The surface at issue is a shallow, mostly helical face of the UPF0102 protein UT41_C0001G0004, a bacterial protein, bordered by two loops. One end is rich in positive charge; the other is greasier, with exposed backbone in a neighboring loop. The binder is a small helical protein that lays its second and third helices across this face.

Target sequence: MTDHLQTGSLGEDVACAYLSSIGYTILSRNAREKFGEIDIIAKDPDGILVFVEVKTLSSPEFLFPEDNLTRAKFKKLSRTCLAYANAHPELVDSQLGWRIDLVAIVVNPPYSTTPDAHLFQYGKNNFAISHYKNISLA

Starting binder: GMTPLQKWFKEELKRVIRRAKEALENYEIEDPEDKEFLEDFVDLGEMFIKRLEIPEDDPDVLRYMDNLVPYAQEIKDDAEFIINRLEEKARQ

This is the structural model for those sequences.
Amino acid sequence: MTDHLQTGSLGEDVACAYLSSIGYTILSRNAREKFGEIDIIAKDPDGILVFVEVKTLSSPEFLFPEDNLTRAKFKKLSRTCLAYANAHPELVDSQLGWRIDLVAIVVNPPYSTTPDAHLFQYGKNNFAISHYKNISLA
Amino acid sequence: GMTPLQKWFKEELKRVIRRAKEALENYEIEDPEDKEFLEDFVDLGEMFIKRLEIPEDDPDVLRYMDNLVPYAQEIKDDAEFIINRLEEKARQ
């Protein structure tokens, strides 16, 4: 096993395991749309369709979502998610809609990074996970 | 049938799509991100209109489509911002 497996693929594995552990149902990974890719598509415990962007960071200096998702990248992600929602109405709860979440992951942090970070063991590694819900309007 | 919000938004979206197509055809768009955005907007907007035009009587599906409008409207407003700048520059 090599360190390159700790990049985006490992981060997505960890994100899926984390989301599953808190009651999410994973529907798809690495979904490709005309306008871009969506890392994870899931349903939360209430049945809300959630598009999840995953960021894996090697630096222990982990910060807020704005450090990891530029306005331009967010706007492109938003267009991609709208295209998906428009193409799959059967997946979207008509009253609750859908949202975009950011899951930021630090591999093997030396200690807790933020009060909101969740320490999560996956395989032989530990991860600090920050889950920012509903970033589509922020 | 379409809700009043959907009927209104469909017409607004058609208008801005037409302007975007004219801008892509007639103006030199120096910023490649603006050009890509307008191209994406035209394609996405036409897909959204096709979805709205599917006959629908289920109140849950109608509400679902109403809930999509604010997301699409933000993208339309961003397209209008880009188009307005291009038109203003062309008058100079």

On the target, K34, K76 and R79 supply the positive charge, and F35 lies among them. L82, A83, A85, N86 and P89 continue along the helices, and the loop from V92 to W98 closes the far side. In the starting binder, helix 2 brings E36, D40 and D43 to the charged end, with F37, L44, M47 and R51 alongside. Helix 3 brings Y64, N67, L68 and Y71 to the greasy end and the loop. The structures and the binding effects described here are all computed; nothing has been measured, and whether any of these designs really binds is unknown.

Each round tests an edit against the incumbent, the best design so far.

### Round 1: D40E + D43R

Both edits fall on the binder's helix 2. D40 packs against the target's F35 and R79 and forms salt bridges with K76 and R79. D43 packs on K34 and F35 and pairs with K34's charge. D40E keeps the negative charge on a longer side chain; D43R reverses it.

Relative to the incumbent, the predicted effect of D40E + D43R on binding is to reduce it, so the starting design stays. The model settles on no reliable arrangement for the pair. An arginine facing K34 would probably repel it, but the two edits are not separated.

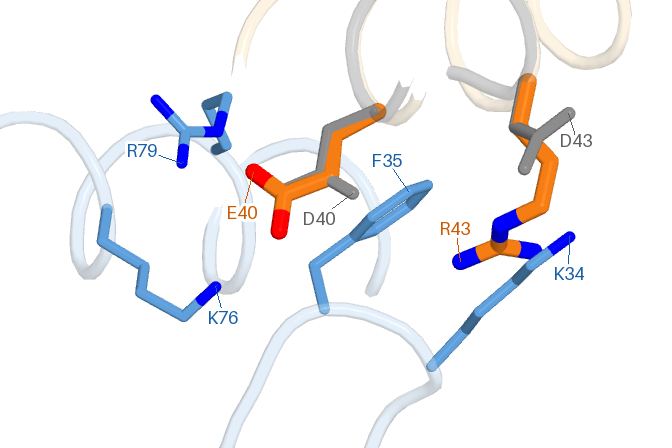
D40E + D43R laid onto the earlier design's pose, with old side chains gray, new ones orange and the target's K34, F35, K76 and R79 blue. Only one of the repeated predictions is pictured each time, with dashes for its possible hydrogen bonds; the description keeps to bonds found in a majority of the models.

### Round 2: E36D

E36, one helical turn before D40, makes a salt bridge with the target's K76. The edit shortens the side chain and keeps its charge.

Predicted effect on affinity of E36D: beneficial. It becomes the incumbent. D36 now pairs with both K76 and R79, while R51 loses its packing on P89. The second charge pairing is a plausible source of the gain.

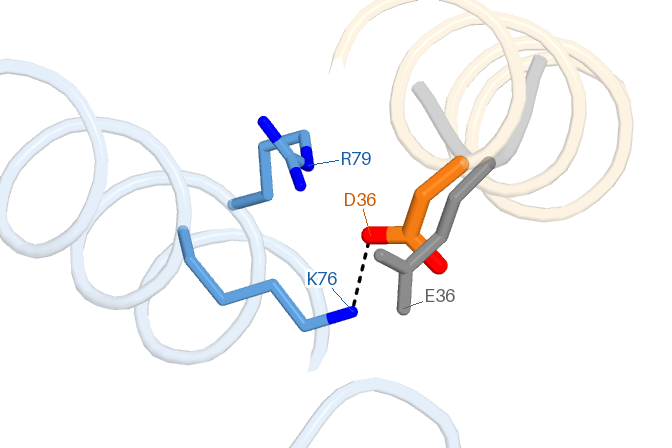
E36D beside the target's K76 and R79.

### Round 3: D40G

D40 still packs on F35 and R79 and still bridges K76 and R79. Glycine removes the whole side chain.

If D40G is made, the binder is predicted to bind the target much worse, and the incumbent is kept. No dependable pose emerges. Glycine can offer neither the charge nor the packing, and it also tends to loosen a helix; any of these losses may contribute.

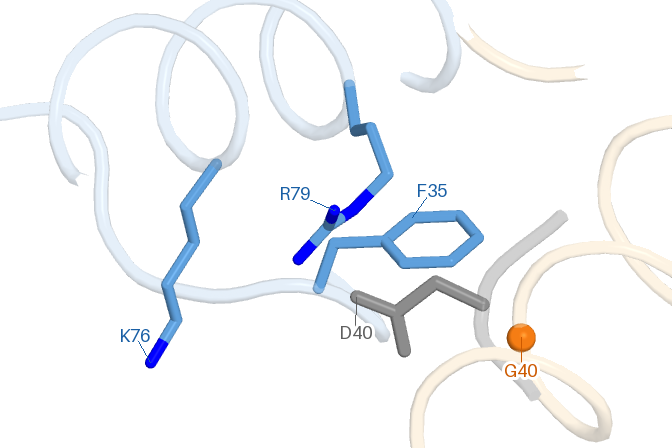
D40G beside the target's F35, K76 and R79.

### Round 4: Y64A + Y71Q

Two tyrosines on helix 3 change together. Y64 packs on the target's P89, V92 and S94. Y71 packs on W98 and its side chain hydrogen-bonds to W98's backbone. Alanine is small and nonpolar; glutamine is polar and flexible.

What Y64A + Y71Q does to binding, by prediction, is improve it greatly, and both edits are carried forward. A64 touches only V92, while Q71 packs on L82 and W98. Nearby, R51 regains P89, and V61 reaches P89 and E90. Removing bulk at 64 may let the helices settle closer, though the gain belongs to the pair.

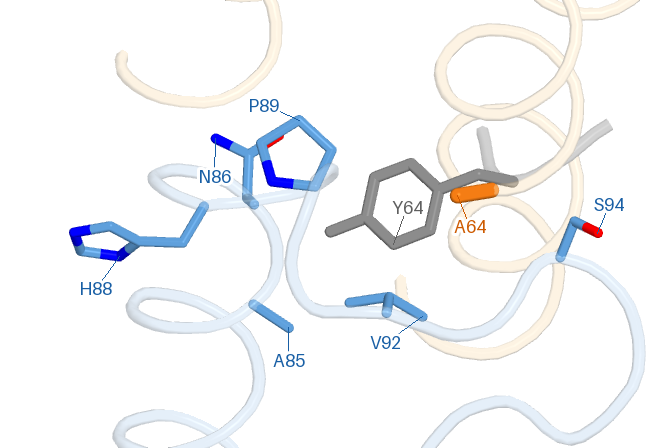
Y64A beside the target's A85, N86, H88, P89, V92 and S94.

### Round 5: D36E

This edit reverses round 2 in the new setting. D36 bridges K76 and R79; glutamate restores the longer acid.

The expected effect of D36E on affinity is essentially none, and the incumbent stays. E36 keeps its salt bridge with K76 and gives up the one with R79. With negative charge present either way, the exact length seems to matter little here.

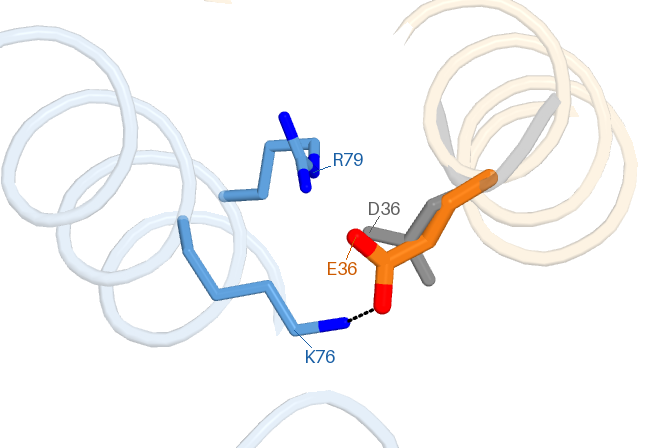
D36E beside the target's K76 and R79.

### Round 6: R51H + L68Y

R51, on helix 2, packs on the target's N86 and P89. L68, on helix 3, packs on L82, A85 and N86. The edits put a smaller ring at 51 and a larger, polar-tipped one at 68.

With R51H + L68Y, the binder is predicted to bind far worse than the incumbent, which remains. The model finds no trustworthy placement for either new residue. Tyrosine may be too bulky for leucine's place, but this round cannot divide the blame.

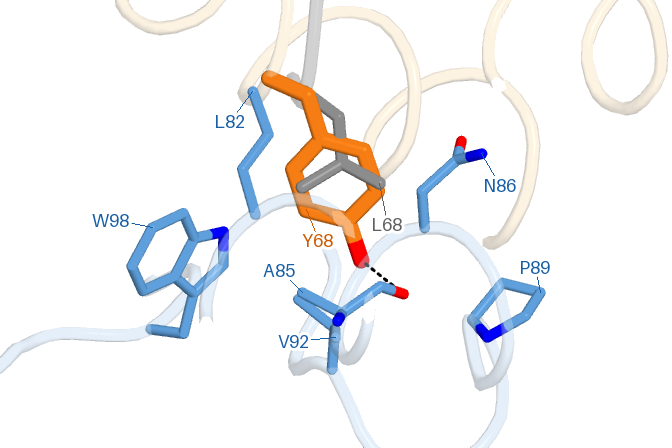
L68Y beside the target's L82, A85, N86, P89, V92 and W98.

### Round 7: F37P + L44H

F37 packs on the target's R79, and L44 packs on F35 and A83. Both lie within helix 2, where proline is usually disruptive; histidine brings polarity to a greasy contact.

Relative to the incumbent, F37P + L44H is predicted to reduce binding severely, so neither is kept. P37 holds no lasting contact. H44 packs on F35 and L82 and hydrogen-bonds to N86, yet D36 loses both salt bridges. A disturbed helix 2 would fit that loss.

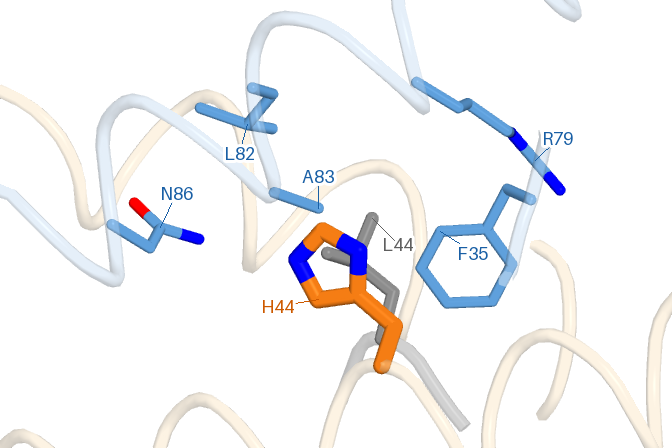
L44H beside the target's F35, R79, L82, A83 and N86.

### Round 8: A64P

A64 makes a small contact with the target's V92 from within helix 3. Proline is only slightly larger, but it cannot supply the usual backbone hydrogen bond of a helix.

Predicted effect on affinity of A64P: strongly detrimental. The incumbent keeps its alanine. No credible pose is available to show what P64 touches, so strain in the helix is the likelier explanation than any particular lost contact.

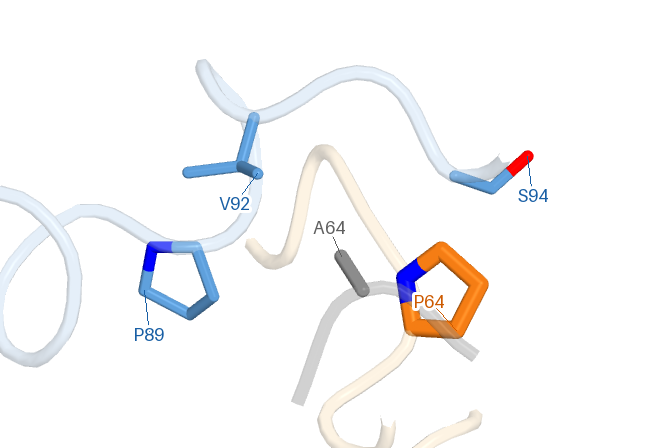
A64P laid onto the earlier design's pose, beside the target's P89, V92 and S94.

### Round 9: L68F

L68 packs on the target's L82, A85 and N86. Phenylalanine stays greasy but is larger and flat, and here it is tested alone.

If L68F is made, the binder is predicted to bind much worse, and leucine stays. F68 packs on A85, N86 and V92 but leaves L82; the hydrogen bond from M47's backbone to N86 also disappears. The larger ring probably forces its surroundings to shift.

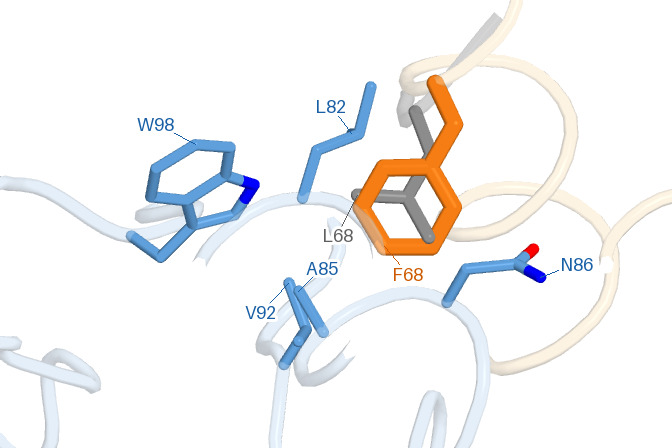
L68F beside the target's L82, A85, N86, V92 and W98.

### Round 10: D40N

D40 packs on F35 and R79 and bridges K76 and R79. Asparagine has nearly the same size and shape but no charge.

What D40N does to binding, by prediction, is reduce it greatly; the incumbent is unchanged. N40 keeps only F35, and D36 drops its salt bridges with K76 and R79 as well. Because size is nearly preserved, the missing negative charge is the natural suspect.

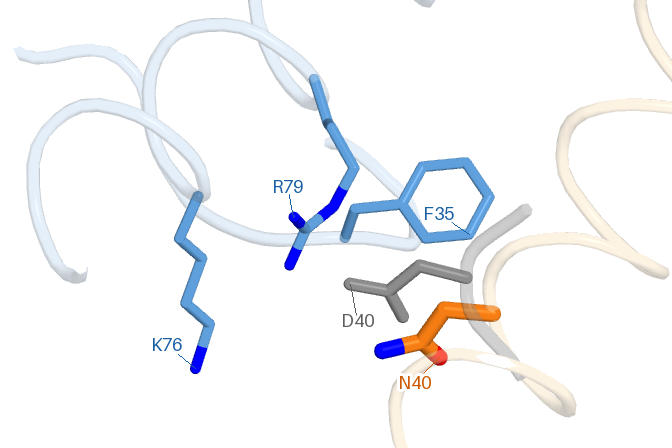
D40N beside the target's F35, K76 and R79.

### Round 11: M47E + F48M

M47 packs on the target's F35, and its backbone hydrogen-bonds to N86. F48 packs on N86. One edit adds charge; the other swaps a ring for a flexible greasy chain.

The expected effect of M47E + F48M on affinity is close to nil, and the incumbent stays. E47 loses F35 but keeps the backbone hydrogen bond, and M48 still packs on N86. The surviving contacts may be the ones that count here.

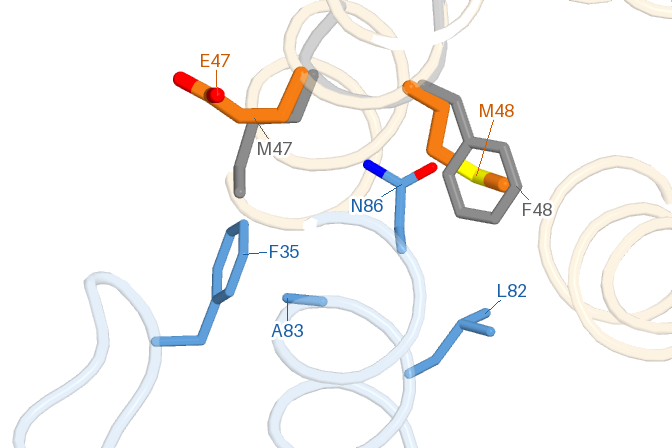
M47E + F48M beside the target's F35, L82, A83 and N86.

### Round 12: F37M

F37 packs on the target's R79. Methionine keeps a long, greasy side chain without the ring.

With F37M, the binder is predicted to bind about equally well, and the edit is not carried forward. M37 still packs on R79. L44 gains R79 and D78 gains a salt bridge with K75, while V61 loses E90. An aromatic ring seems unnecessary at this spot.

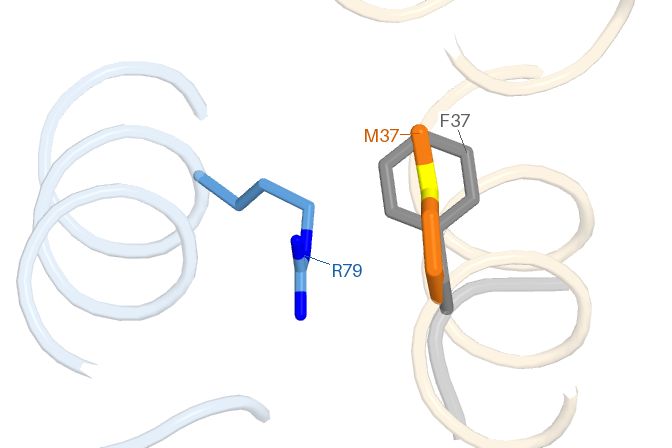
F37M beside the target's R79.

### Round 13: L44F + Q71R

L44 packs on the target's F35 and A83; Q71 packs on L82 and W98. The edits enlarge the first and make the second positively charged.

Relative to the incumbent, L44F + Q71R is predicted to reduce binding, so both are dropped. F44 trades A83 for L82, and R71 keeps its neighbors. Meanwhile D36 loses both its salt bridges and D40 loses the one with K76. A bulkier residue 44 may disturb the nearby acids, though R71 could share responsibility.

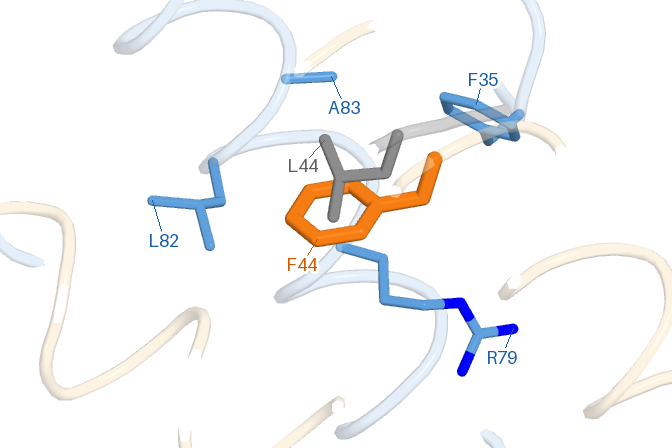
L44F beside the target's F35, R79, L82 and A83.

### Round 14: D36E + N67Q + Q71P

D36 bridges K76 and R79, N67's side chain hydrogen-bonds to S94's backbone, and Q71 packs on L82 and W98. The edits lengthen the first two side chains and place a rigid proline at 71.

Predicted effect on affinity of D36E + N67Q + Q71P: beneficial. All three are carried forward. E36 keeps K76 alone. Q67 retains its hydrogen bond and adds packing on S94 and G97; P71 packs on W98. The longer amide's extra reach may help, but the gain cannot be assigned to one edit.

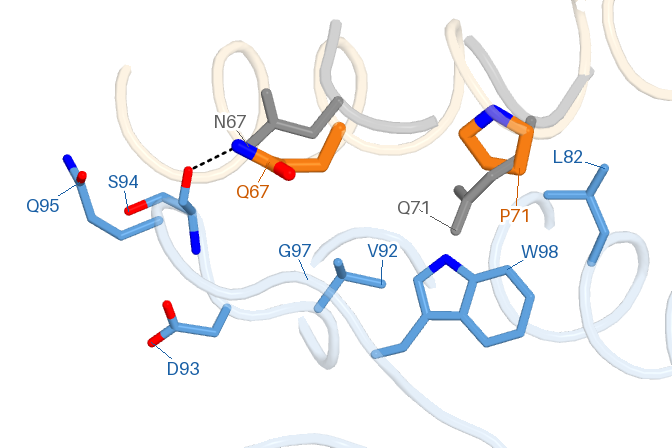
N67Q + Q71P beside the target's L82, V92, D93, S94, Q95, G97 and W98.

### Round 15: F37V + R51E

F37 packs on the target's R79, and R51 on N86 and P89. Valine is smaller; glutamate reverses the charge at 51.

If F37V + R51E is made, the binder is predicted to bind worse, and the incumbent holds. V37 makes only a marginal contact with R79, and E51 loses P89. New packing by E36, L44 and I75 does not compensate. The shorter side chain at 51 may explain the lost P89 contact, but the edits remain entangled.

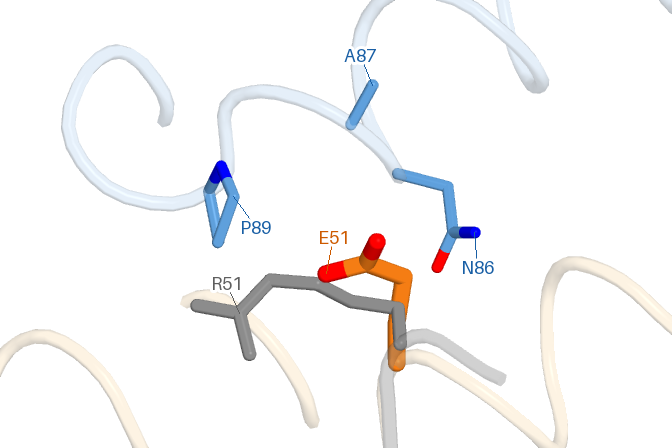
R51E beside the target's N86, A87 and P89.

### Round 16: E36Q + A64V + L68D

E36 bridges K76, A64 packs on V92, and L68 now packs on L82, A85, N86, V92 and W98. The edits remove a charge, add a little bulk, and put a charge in a greasy spot.

What E36Q + A64V + L68D does to binding, by prediction, is reduce it; none is kept. The binder shifts on the surface. Q36 and V64 hold no steady contact, while D68 keeps L82 and hydrogen-bonds to W98. A charged residue among greasy neighbors is a likely contributor, not a proven one.

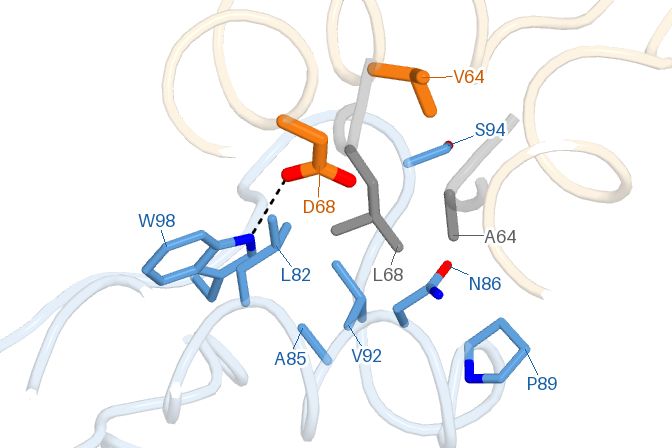
A64V + L68D beside the target's L82, A85, N86, P89, V92, S94 and W98.

### Round 17: E33D + D43V + L44V

E33 only grazes the target's A72. D43 packs on K34 and F35 and bridges K34; L44 packs on F35 and A83. The edits shorten an acid, remove a charge and trim a greasy side chain.

The expected effect of E33D + D43V + L44V on affinity is detrimental, and the incumbent stays. V43 still packs on K34 and F35 but has no salt bridge, and V44 loses A83. Lost charge and lost reach are both reasonable explanations.

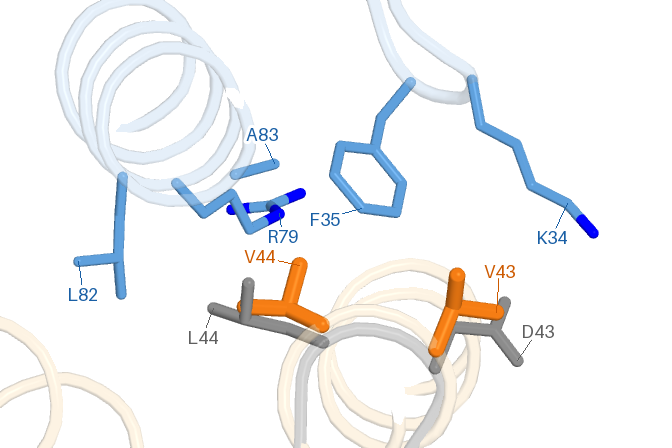
D43V + L44V beside the target's K34, F35, R79, L82 and A83.

### Round 18: F37A + P71Q

F37 packs on the target's R79, and P71 on W98. Alanine removes most of the first side chain; glutamine returns to 71.

With F37A + P71Q, the binder is predicted to bind about as well as the incumbent, which is retained. A37 hardly meets R79, while Q71 still packs on W98. E36, L44 and Q67 each gain packing, which may offset what is lost.

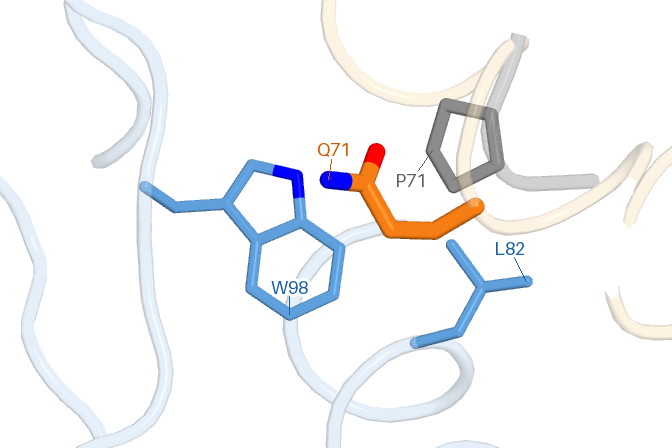
P71Q beside the target's L82 and W98.

### Round 19: L68F

The swap from round 9 returns in the newer setting, where L68 packs on the target's L82, A85, N86, V92 and W98.

Relative to the incumbent, L68F is predicted to reduce binding greatly, and leucine stays. F68 touches all the same residues, so its own contacts do not explain the result. M47's backbone hydrogen bond to N86 is lost again, as is M65's packing on P89; crowding by the larger ring is one possible reason.

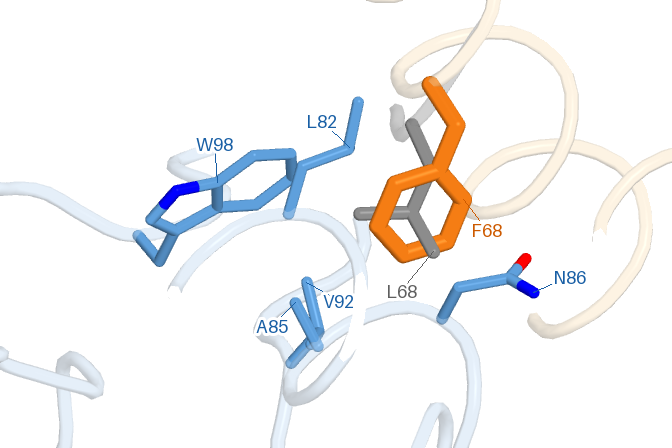
L68F beside the target's L82, A85, N86, V92 and W98.

### The design that stands

The best design is the one set in round 14. It differs from the start by Y64A, N67Q and Y71P, with E36 back to its original identity, and its predicted binding is far better than the starting design's.

Final binder: GMTPLQKWFKEELKRVIRRAKEALENYEIEDPEDKEFLEDFVDLGEMFIKRLEIPEDDPDVLRAMDQLVPPAQEIKDDAEFIINRLEEKARQ

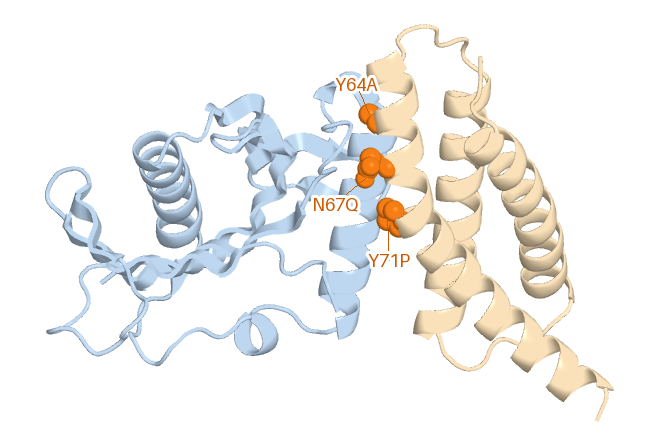
The whole final complex, target pale blue and binder pale orange, with the side chains that differ from the start as orange spheres.

### What this surface asks of a binder

The predictions favor negative charge facing K76 and R79. Position 40 is the clearest case: aspartate is preferred, and losing its charge alone is very costly. At 36, either acid serves. An acid at 43 suits K34, although both replacements there were tested in company.

At the greasy center, leucine at 68 is strongly favored; even phenylalanine, which preserves greasiness, is predicted to do much worse. Leucine at 44 also looks best, but its alternatives always came with other edits. Position 64 favors a small residue that suits a helix: alanine fits, and proline is to be avoided.

Along the loop, a glutamine at 67 that reaches S94 and G97 is promising, and 71 accepts proline or glutamine against W98, with the separate contributions unresolved. Arginine at 51 is a cautious choice, since both replacements were tested only in combination. Position 37 is forgiving: methionine alone changes little, and alanine appears tolerable. Above all, the predictions advise against removing the acids opposite K76 and R79, or crowding the leucine at 68.